The surface this antibody covers includes a lysine-rich helix, the neighboring strands and an acidic spot on a loop. It belongs to an isochorismatase family protein from Hungatella.

Target sequence: MIRRICCAFSDPGLLELLHQHSVTEIEIIGTDGCCCVASSAVDACKSGFHVTLPCEFIGVRNMAKFKERKKKLAEDGITIL

Starting antibody Fv: VH: QVQLQESGPGLVAPSQSLSITCTVSGFSLTHEIVNWVRQPPGKGLEWLGMIVSERYIRYNSALKSRLSISKDNSKSQVFLKMNSLHTDDTARYYCARGDHKGLDYWGQGTTVTVSS VL: DIVLTQSPASLSASVGETVTITCRASGNNIVDLAWYQQKQGKSPQLLVYYYDDLADGVPSRFSGSGSGTQYSLKINSLQPDDFGSYYCQHTSGPYTFGGGTKLEIK

The two are predicted to dock like this:
């Protein structure tokens, strides 16, 4: 199951609820790509989800910082689109 | 060695359907994203779509109603189907591997002519 | 959707010159922007990704830059092999290509 969540509304209880509803894949969107979005992606990946970041829906303030963060996120197995 | 190769029908009549096969080697189709791009004669490049997984496919919004992309991981093949062909669909069709870091390997392309 | 406007549409230059090709985006802060070279009768080849990172094997006389809505490909000391068409692309949705720039020998 794929679910799209906004990092501005993410909390620890949400990941557990998604597990209980048999969600295995999530998309994370929002602002900022270097902060809330990236942290949420790492946490979800560690919790056993397959994580996708659709950059079309991700706000970025610092271009250079975000491109370096994306390289690290991809190394962690996060799919970046 | 990464390779992609397109195989298509060459000539197709208007209103019919186009089917092109991309055969890949040198990488895992289960782990990599394959894109379709076309180029009308003398014109620029037009992105058609990509397949991330059998359940995650993106299409060019202007062409979405006519396009279908699928793959068979065991055969290392990606398929493009386009319905309701017009003469404007005459182009060289490419498959290419890549994601947000761009399309790093391209096939040589296959020419499809839509003509009566 | 993000529209990419390339300029100029065509450009004539001599070997040894430095040229700059531009790509203007309708959106802001486009990290996932790539540049491609396509020689006559050949498939495109990736030159630049992430707006300013060179792809493997690309000579350092090529460079990408950009911020906000303005992105550029610069080619220093043009070589005979550099003539052809150049395209920018947004490489994360909507994946659109710019209209292209044809670089011709003067």
């Amino acid at each position: 199951m794929i679910r799209r969540i906004c990092c501005a509304f993410s909390d620890p209880g949400l990941l557990e609820l998604l597990h209980q509803h048999s969600v295995t894949e999530i998309e994370i969107i929002g602002t900022d790509g270097c902060c809330c979005v990236a942290s949420s992606a790492v946490d979800a990946c560690k919790s056993g989800f397959h994580v996708t970041l659709p950059c079309e829906f991700i706000g970025v303030r610092n271009m250079a910082k975000f491109k370096e963060r994306k390289k690290k996120l991809a190394e962690d197995g996060i799919t970046i689109l | 060695q990464v390779q992609l190769q397109e195989s298509g029908p060459g000539l197709v009549a208007p209103s019919q359907s186009l089917s092109i096969t991309c055969t890949v080697s040198g990488f895992s189709l289960t782990h990599e994203i394959v894109n379709w791009v076309r180029q009308p004669p003398g014109k620029g490049l037009e992105w058609l779509g990509m397949i991330v997984s059998e359940r995650y496919i993106r299409y060019n919004s202007a062409l979405k109603s006519r396009l279908s992309i699928s793959k068979d991981n065991s055969k290392s093949q990606v398929f493009l189907k386009m319905n309701s062909l017009h003469t404007d669909d005459t182009a060289r069709y490419y498959c290419a591997r890549g994601d947000h870091k761009g399309l790093d390997y391209w096939g040589q392309g296959t020419t499809v002519t839509v003509s009566s | 959707d993000i529209v990419l406007t390339q300029s100029p549409a065509s450009l004539s230059a001599s070997v040894g010159e430095t040229v700059t090709i531009t790509c203007r985006a309708s959106g802001n802060n486009i990290v996932d922007l790539a540049w491609y070279q396509q020689k006559q009768g050949k498939s495109p080849q990736l030159l630049v990704y992430y707006y300013d990172d060179l792809a493997d094997g690309v000579p350092s006389r090529f460079s990408g830059s950009g911020s906000g809505t303005q992105y550029s490909l610069k080619i220093n000391s043009l070589q005979p092999d550099d003539f052809g068409s150049y395209y920018c692309q947004h490489t994360s949705g909507p994946y659109t290509f710019g209209g292209g720039t044809k670089l011709e020998i003067k």

Numbering runs sequentially along each chain, rather than by an antibody scheme. All structures here are modeled, so every effect on binding is a prediction. Each mutant is compared with the parent sequence, meaning the best design so far.

The first edit is light-chain D32E, in CDR-L1, where Asp32 forms a salt bridge with the target's Lys70. The mutant ranks about the same as the parent sequence, and Asp stays. Glu32 makes the same bridge, suggesting that the flexible lysine accommodates either length of acid.

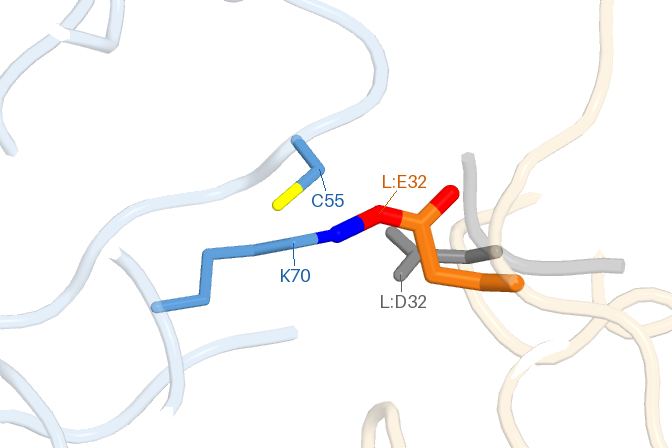
Light-chain D32E beside target Cys55 and Lys70, with the old side chain gray, the new one orange and target residues blue. Only one of the repeated predictions is pictured each time, with dashes for its possible hydrogen bonds; only those that persist from model to model count as bonds in the text.

Heavy-chain R58K changes a CDR-H2 arginine that pairs with target Glu56. Predicted binding is essentially unchanged, so Arg is kept. Lys58 preserves the salt bridge, and either positive group appears to serve.

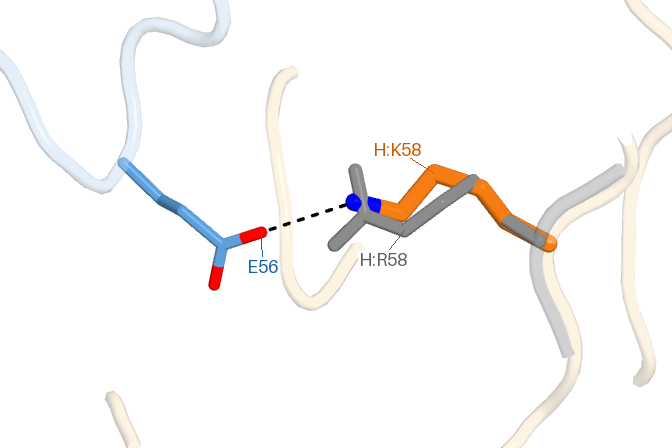
Heavy-chain R58K with target Glu56.

Light-chain V31W replaces a CDR-L1 valine lying against the target's Met63, Phe66 and Lys67. This mutant is a better predicted binder and becomes the parent sequence. Trp31 rests on Val60 and Met63, where its broad ring plausibly covers more nonpolar surface. Other contacts shift too: heavy-chain His100 gains a hydrogen bond to the backbone of target Ile80, while heavy-chain Arg55 loses its bridge to target Glu25 and light-chain Asn29 lets go of the target.

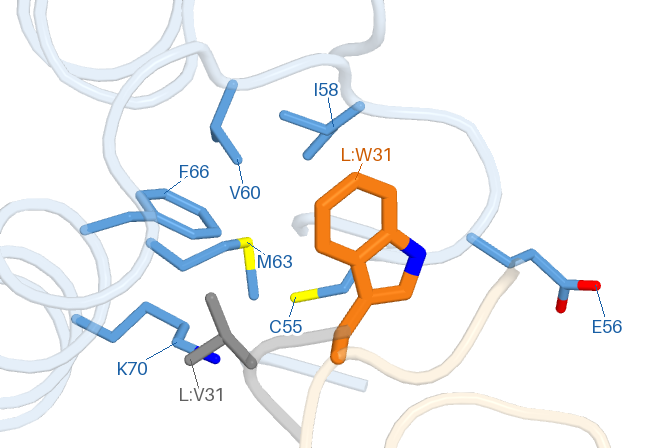
Light-chain V31W among target residues including Val60, Met63 and Phe66.

Heavy-chain V34L alters a CDR-H1 residue with no steady hold on the target. It outperforms the parent sequence in silico and is carried forward. Leu34 makes no steady contact either, but heavy-chain His31, Ile33 and His100 now meet target His50, Thr79 and Lys71, respectively. The hydrogen bond to Ile80 and the tryptophan's contact with Val60 disappear. The larger side chain may act indirectly, by repositioning the loops.

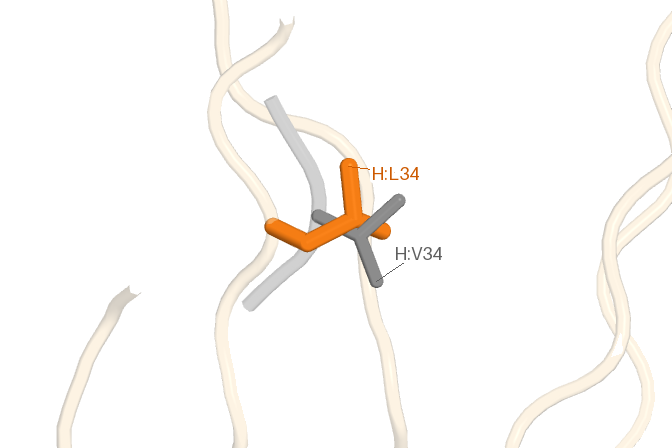
Heavy-chain V34L, with no target residue near enough to draw.

Light-chain W31Q swaps the tryptophan, now resting on target Met63, for a polar amide. The two rank about level, and Trp remains. Gln31 hydrogen-bonds to the target backbone at Cys55 and Ile58 and lies against Val60 and Phe66. Those contacts may compensate for the missing ring.

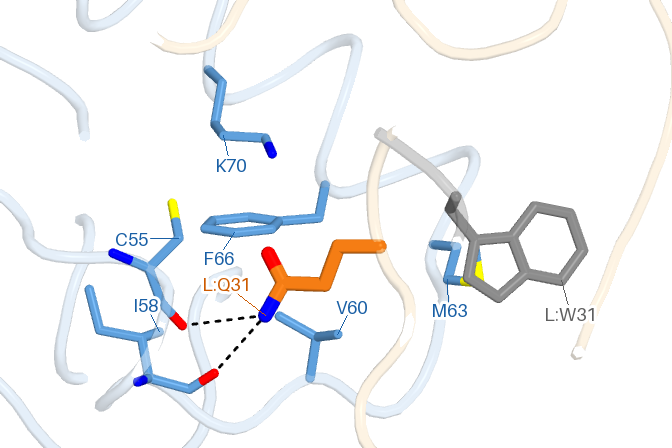
Light-chain W31Q with target Cys55, Ile58, Val60, Met63 and Phe66.

In CDR-L2, light-chain D52Y replaces an aspartate paired with target Lys67. By the model, the mutant is far less likely to bind, and it is dropped. Tyr52 finds no steady contact, and light-chain Tyr50 loses a backbone hydrogen bond with Lys67. A neutral ring seems a poor substitute for a negative charge beside this helix.

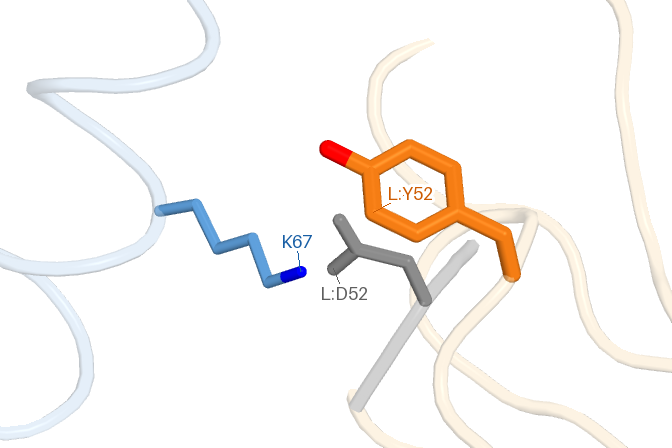
Light-chain D52Y with target Lys67.

Heavy-chain H100L edits the CDR-H3 histidine that sits against the target's Lys71, Ala74 and Ile80. It ranks far worse, so His stays. The model cannot place this mutant on the target with confidence, which leaves no reliable contacts to interpret. Histidine's flat, polar ring may fit this junction of helix and strand in a way that leucine cannot.

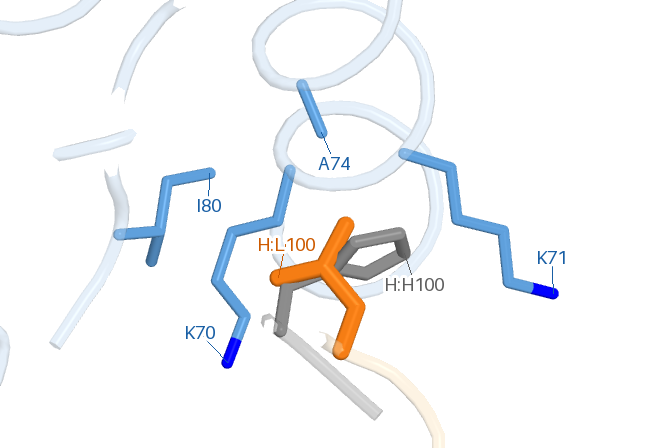
Heavy-chain H100L with target Lys70, Lys71, Ala74 and Ile80.

Light-chain G93R adds a long, positive side chain in CDR-L3, where glycine only grazes target Glu56. The result is a poorer predicted binder, and it is set aside. Arg93 does form a salt bridge with Glu56, while heavy-chain Tyr56 loses contact with target Glu27. Since heavy-chain Arg58 already pairs with Glu56, another bridge may add too little to offset the bulk or the loss of glycine's flexibility.

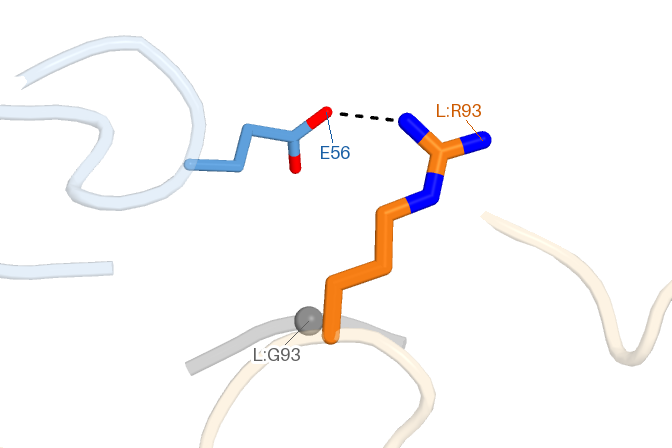
Light-chain G93R with target Glu56.

Light-chain D53N neutralizes a CDR-L2 aspartate that bridges to target Lys67 and Lys71 but also sits near the like-charged Glu68. This mutant underperforms in silico, and Asp is retained. Asn53 only brushes the lysines. Because the shapes are so similar, charge is the likely cause, with attraction to the lysines outweighing any repulsion from Glu68.

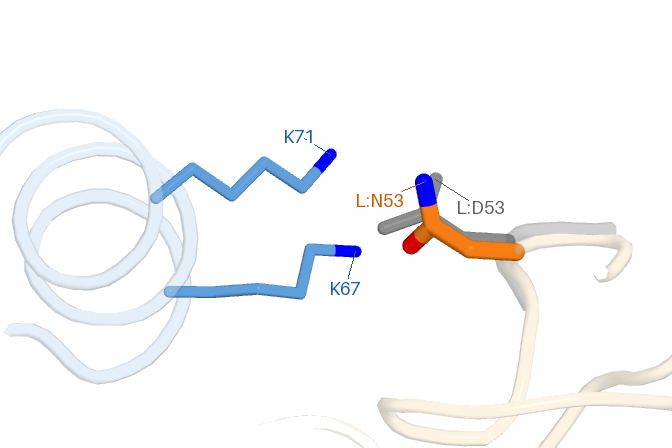
Light-chain D53N with target Lys67 and Lys71.

Light-chain W31E puts an acid in place of the tryptophan on target Met63. It ranks worse and is not kept. Glu31 still touches Met63 but gains no salt bridge, and several contacts elsewhere fall away, including heavy-chain Val52 on target Leu81. Glutamine was tolerated here, so an unpaired charge beside a nonpolar patch is a likelier problem than smaller size.

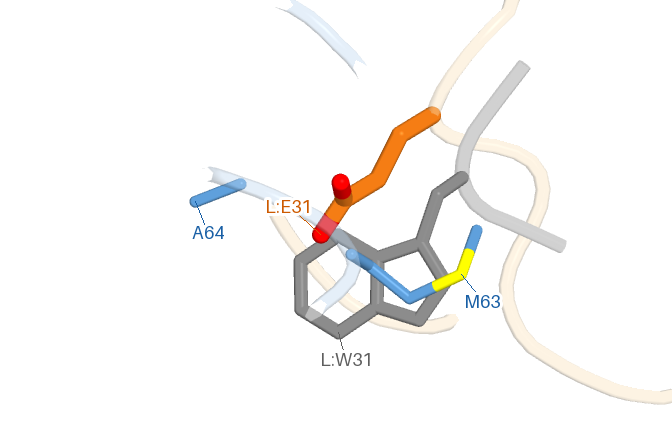
Light-chain W31E with target Met63 and Ala64.

The next mutant combines heavy-chain E32K with light-chain S92V. Glu32, in CDR-H1, has no steady target contact, and Ser92, in CDR-L3, just skims target Cys55, Glu56 and Leu81. The pair is more likely to bind, by the model, and both edits enter the parent sequence. Val92 settles against Cys55 and Glu56, while Lys32 makes no steady contact. Closer packing could explain the gain, but so could the charge reversal, and neither edit is tested alone.

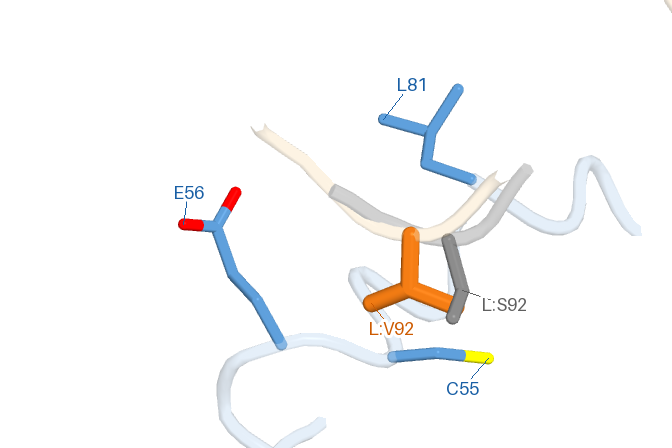
Light-chain S92V with target Cys55, Glu56 and Leu81.

Light-chain P94I replaces a CDR-L3 proline that has no stable contact with the target. The mutant ranks better and is adopted. Ile94 has none either. Elsewhere, heavy-chain Arg58 is no longer close to the like-charged target Arg4, and heavy-chain His31 loses a hydrogen bond to target His50. The contacts offer no clear explanation, though removing proline may let the loop relax.

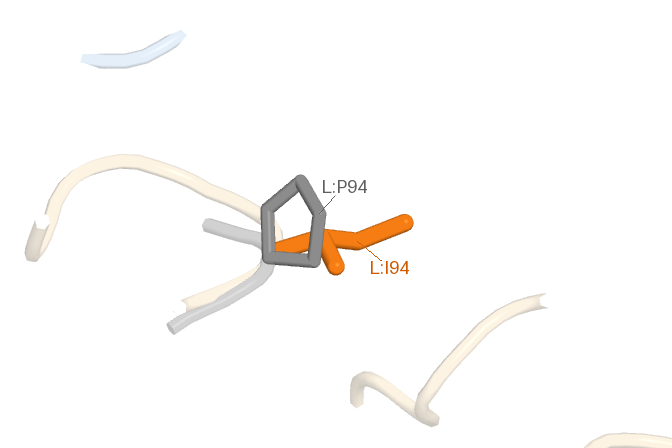
Light-chain P94I, with no target residue close enough to show.

Heavy-chain H31S shortens a CDR-H1 histidine that hydrogen-bonds to target Glu25 and lies against Glu25 and His50. The mutant is a much poorer predicted binder, so His remains. Ser31 makes no steady contact, heavy-chain Ile33 leaves target Leu81, and heavy-chain Tyr56 switches its hydrogen bond from target Glu56 to Glu27. Serine is probably too short to secure this edge of the interface.

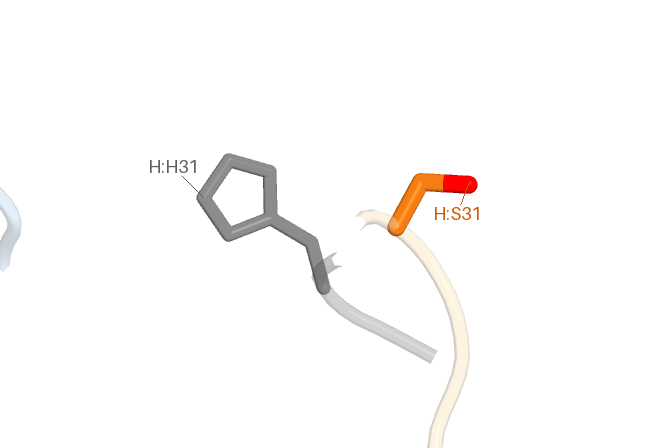
Heavy-chain H31S, with the old binder laid onto the new pose and no target residue near enough to draw.

Light-chain W31E/V92T changes both the tryptophan on target Met63 and the valine on target Cys55 and Glu56. The combination underperforms in silico and is discarded. Glu31 and Thr92 touch the same residues as their predecessors. W31E already ranked worse alone, making it the likelier cause, while threonine's own effect is unresolved.

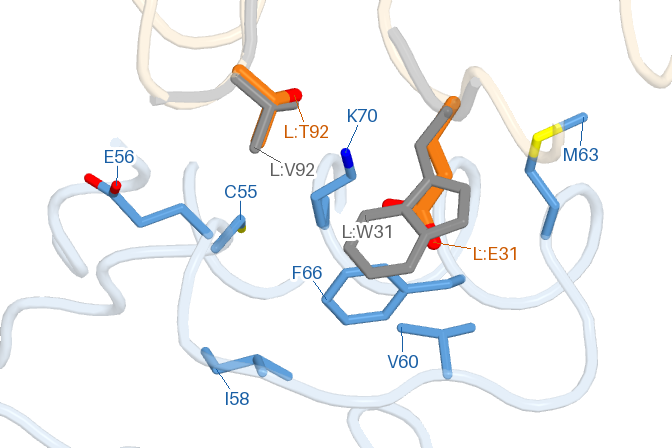
Light-chain W31E/V92T among target residues including Cys55, Glu56 and Met63.

Heavy-chain R58L trades the arginine paired with target Glu56 for a nonpolar side chain. It ranks far worse, leaving the parent sequence in place. Leu58 has no steady contact, and the hydrogen bonds from heavy-chain Tyr56 to Glu56 and from heavy-chain His31 to target Glu25 also vanish. Given that lysine served equally well earlier, positive charge appears to be what this position needs.

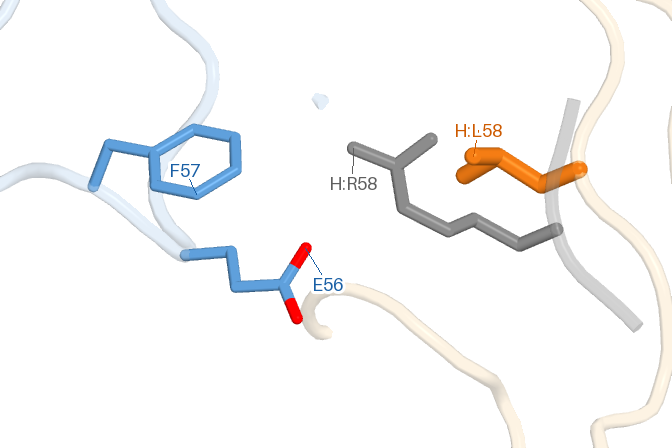
Heavy-chain R58L with target Glu56 and Phe57.

The best design overall carries heavy-chain E32K/V34L and light-chain V31W/S92V/P94I. It ranks far better than the starting antibody, and its interface is predicted with confidence.

Final sequence: VH: QVQLQESGPGLVAPSQSLSITCTVSGFSLTHKILNWVRQPPGKGLEWLGMIVSERYIRYNSALKSRLSISKDNSKSQVFLKMNSLHTDDTARYYCARGDHKGLDYWGQGTTVTVSS VL: DIVLTQSPASLSASVGETVTITCRASGNNIWDLAWYQQKQGKSPQLLVYYYDDLADGVPSRFSGSGSGTQYSLKINSLQPDDFGSYYCQHTVGIYTFGGGTKLEIK

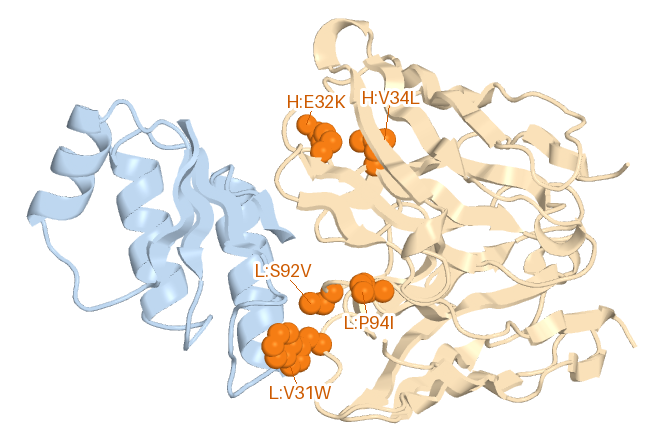
The whole final complex, with the target pale blue, the binder pale orange and side chains that differ from the start as orange spheres.

Against this target, the predictions favor acids facing the helix: light-chain Asp52 and Asp53 for target Lys67 and Lys71, and Asp or Glu at light-chain 32 for Lys70. Target Glu56 calls for Arg or Lys at heavy-chain 58. Histidine is preferred to the alternatives tried at heavy-chain 31, against target Glu25 and His50, and at heavy-chain 100, against Lys71, Ala74 and Ile80.

The patch around target Met63 suits Trp or Gln at light-chain 31. In the best model, light-chain Tyr50 and Tyr51 line the helix, light-chain Val92 meets target Cys55 and Glu56, and heavy-chain Ile33, Val52 and Tyr56 cover target Leu81. Heavy-chain Leu34 and light-chain Ile94 are favored even without steady target contacts.

The predictions argue against neutralizing light-chain Asp52, Asp53 or heavy-chain Arg58, putting Ser at heavy-chain 31 or Leu at heavy-chain 100, placing an acid at light-chain 31, and adding Arg at light-chain 93, even though it forms a salt bridge.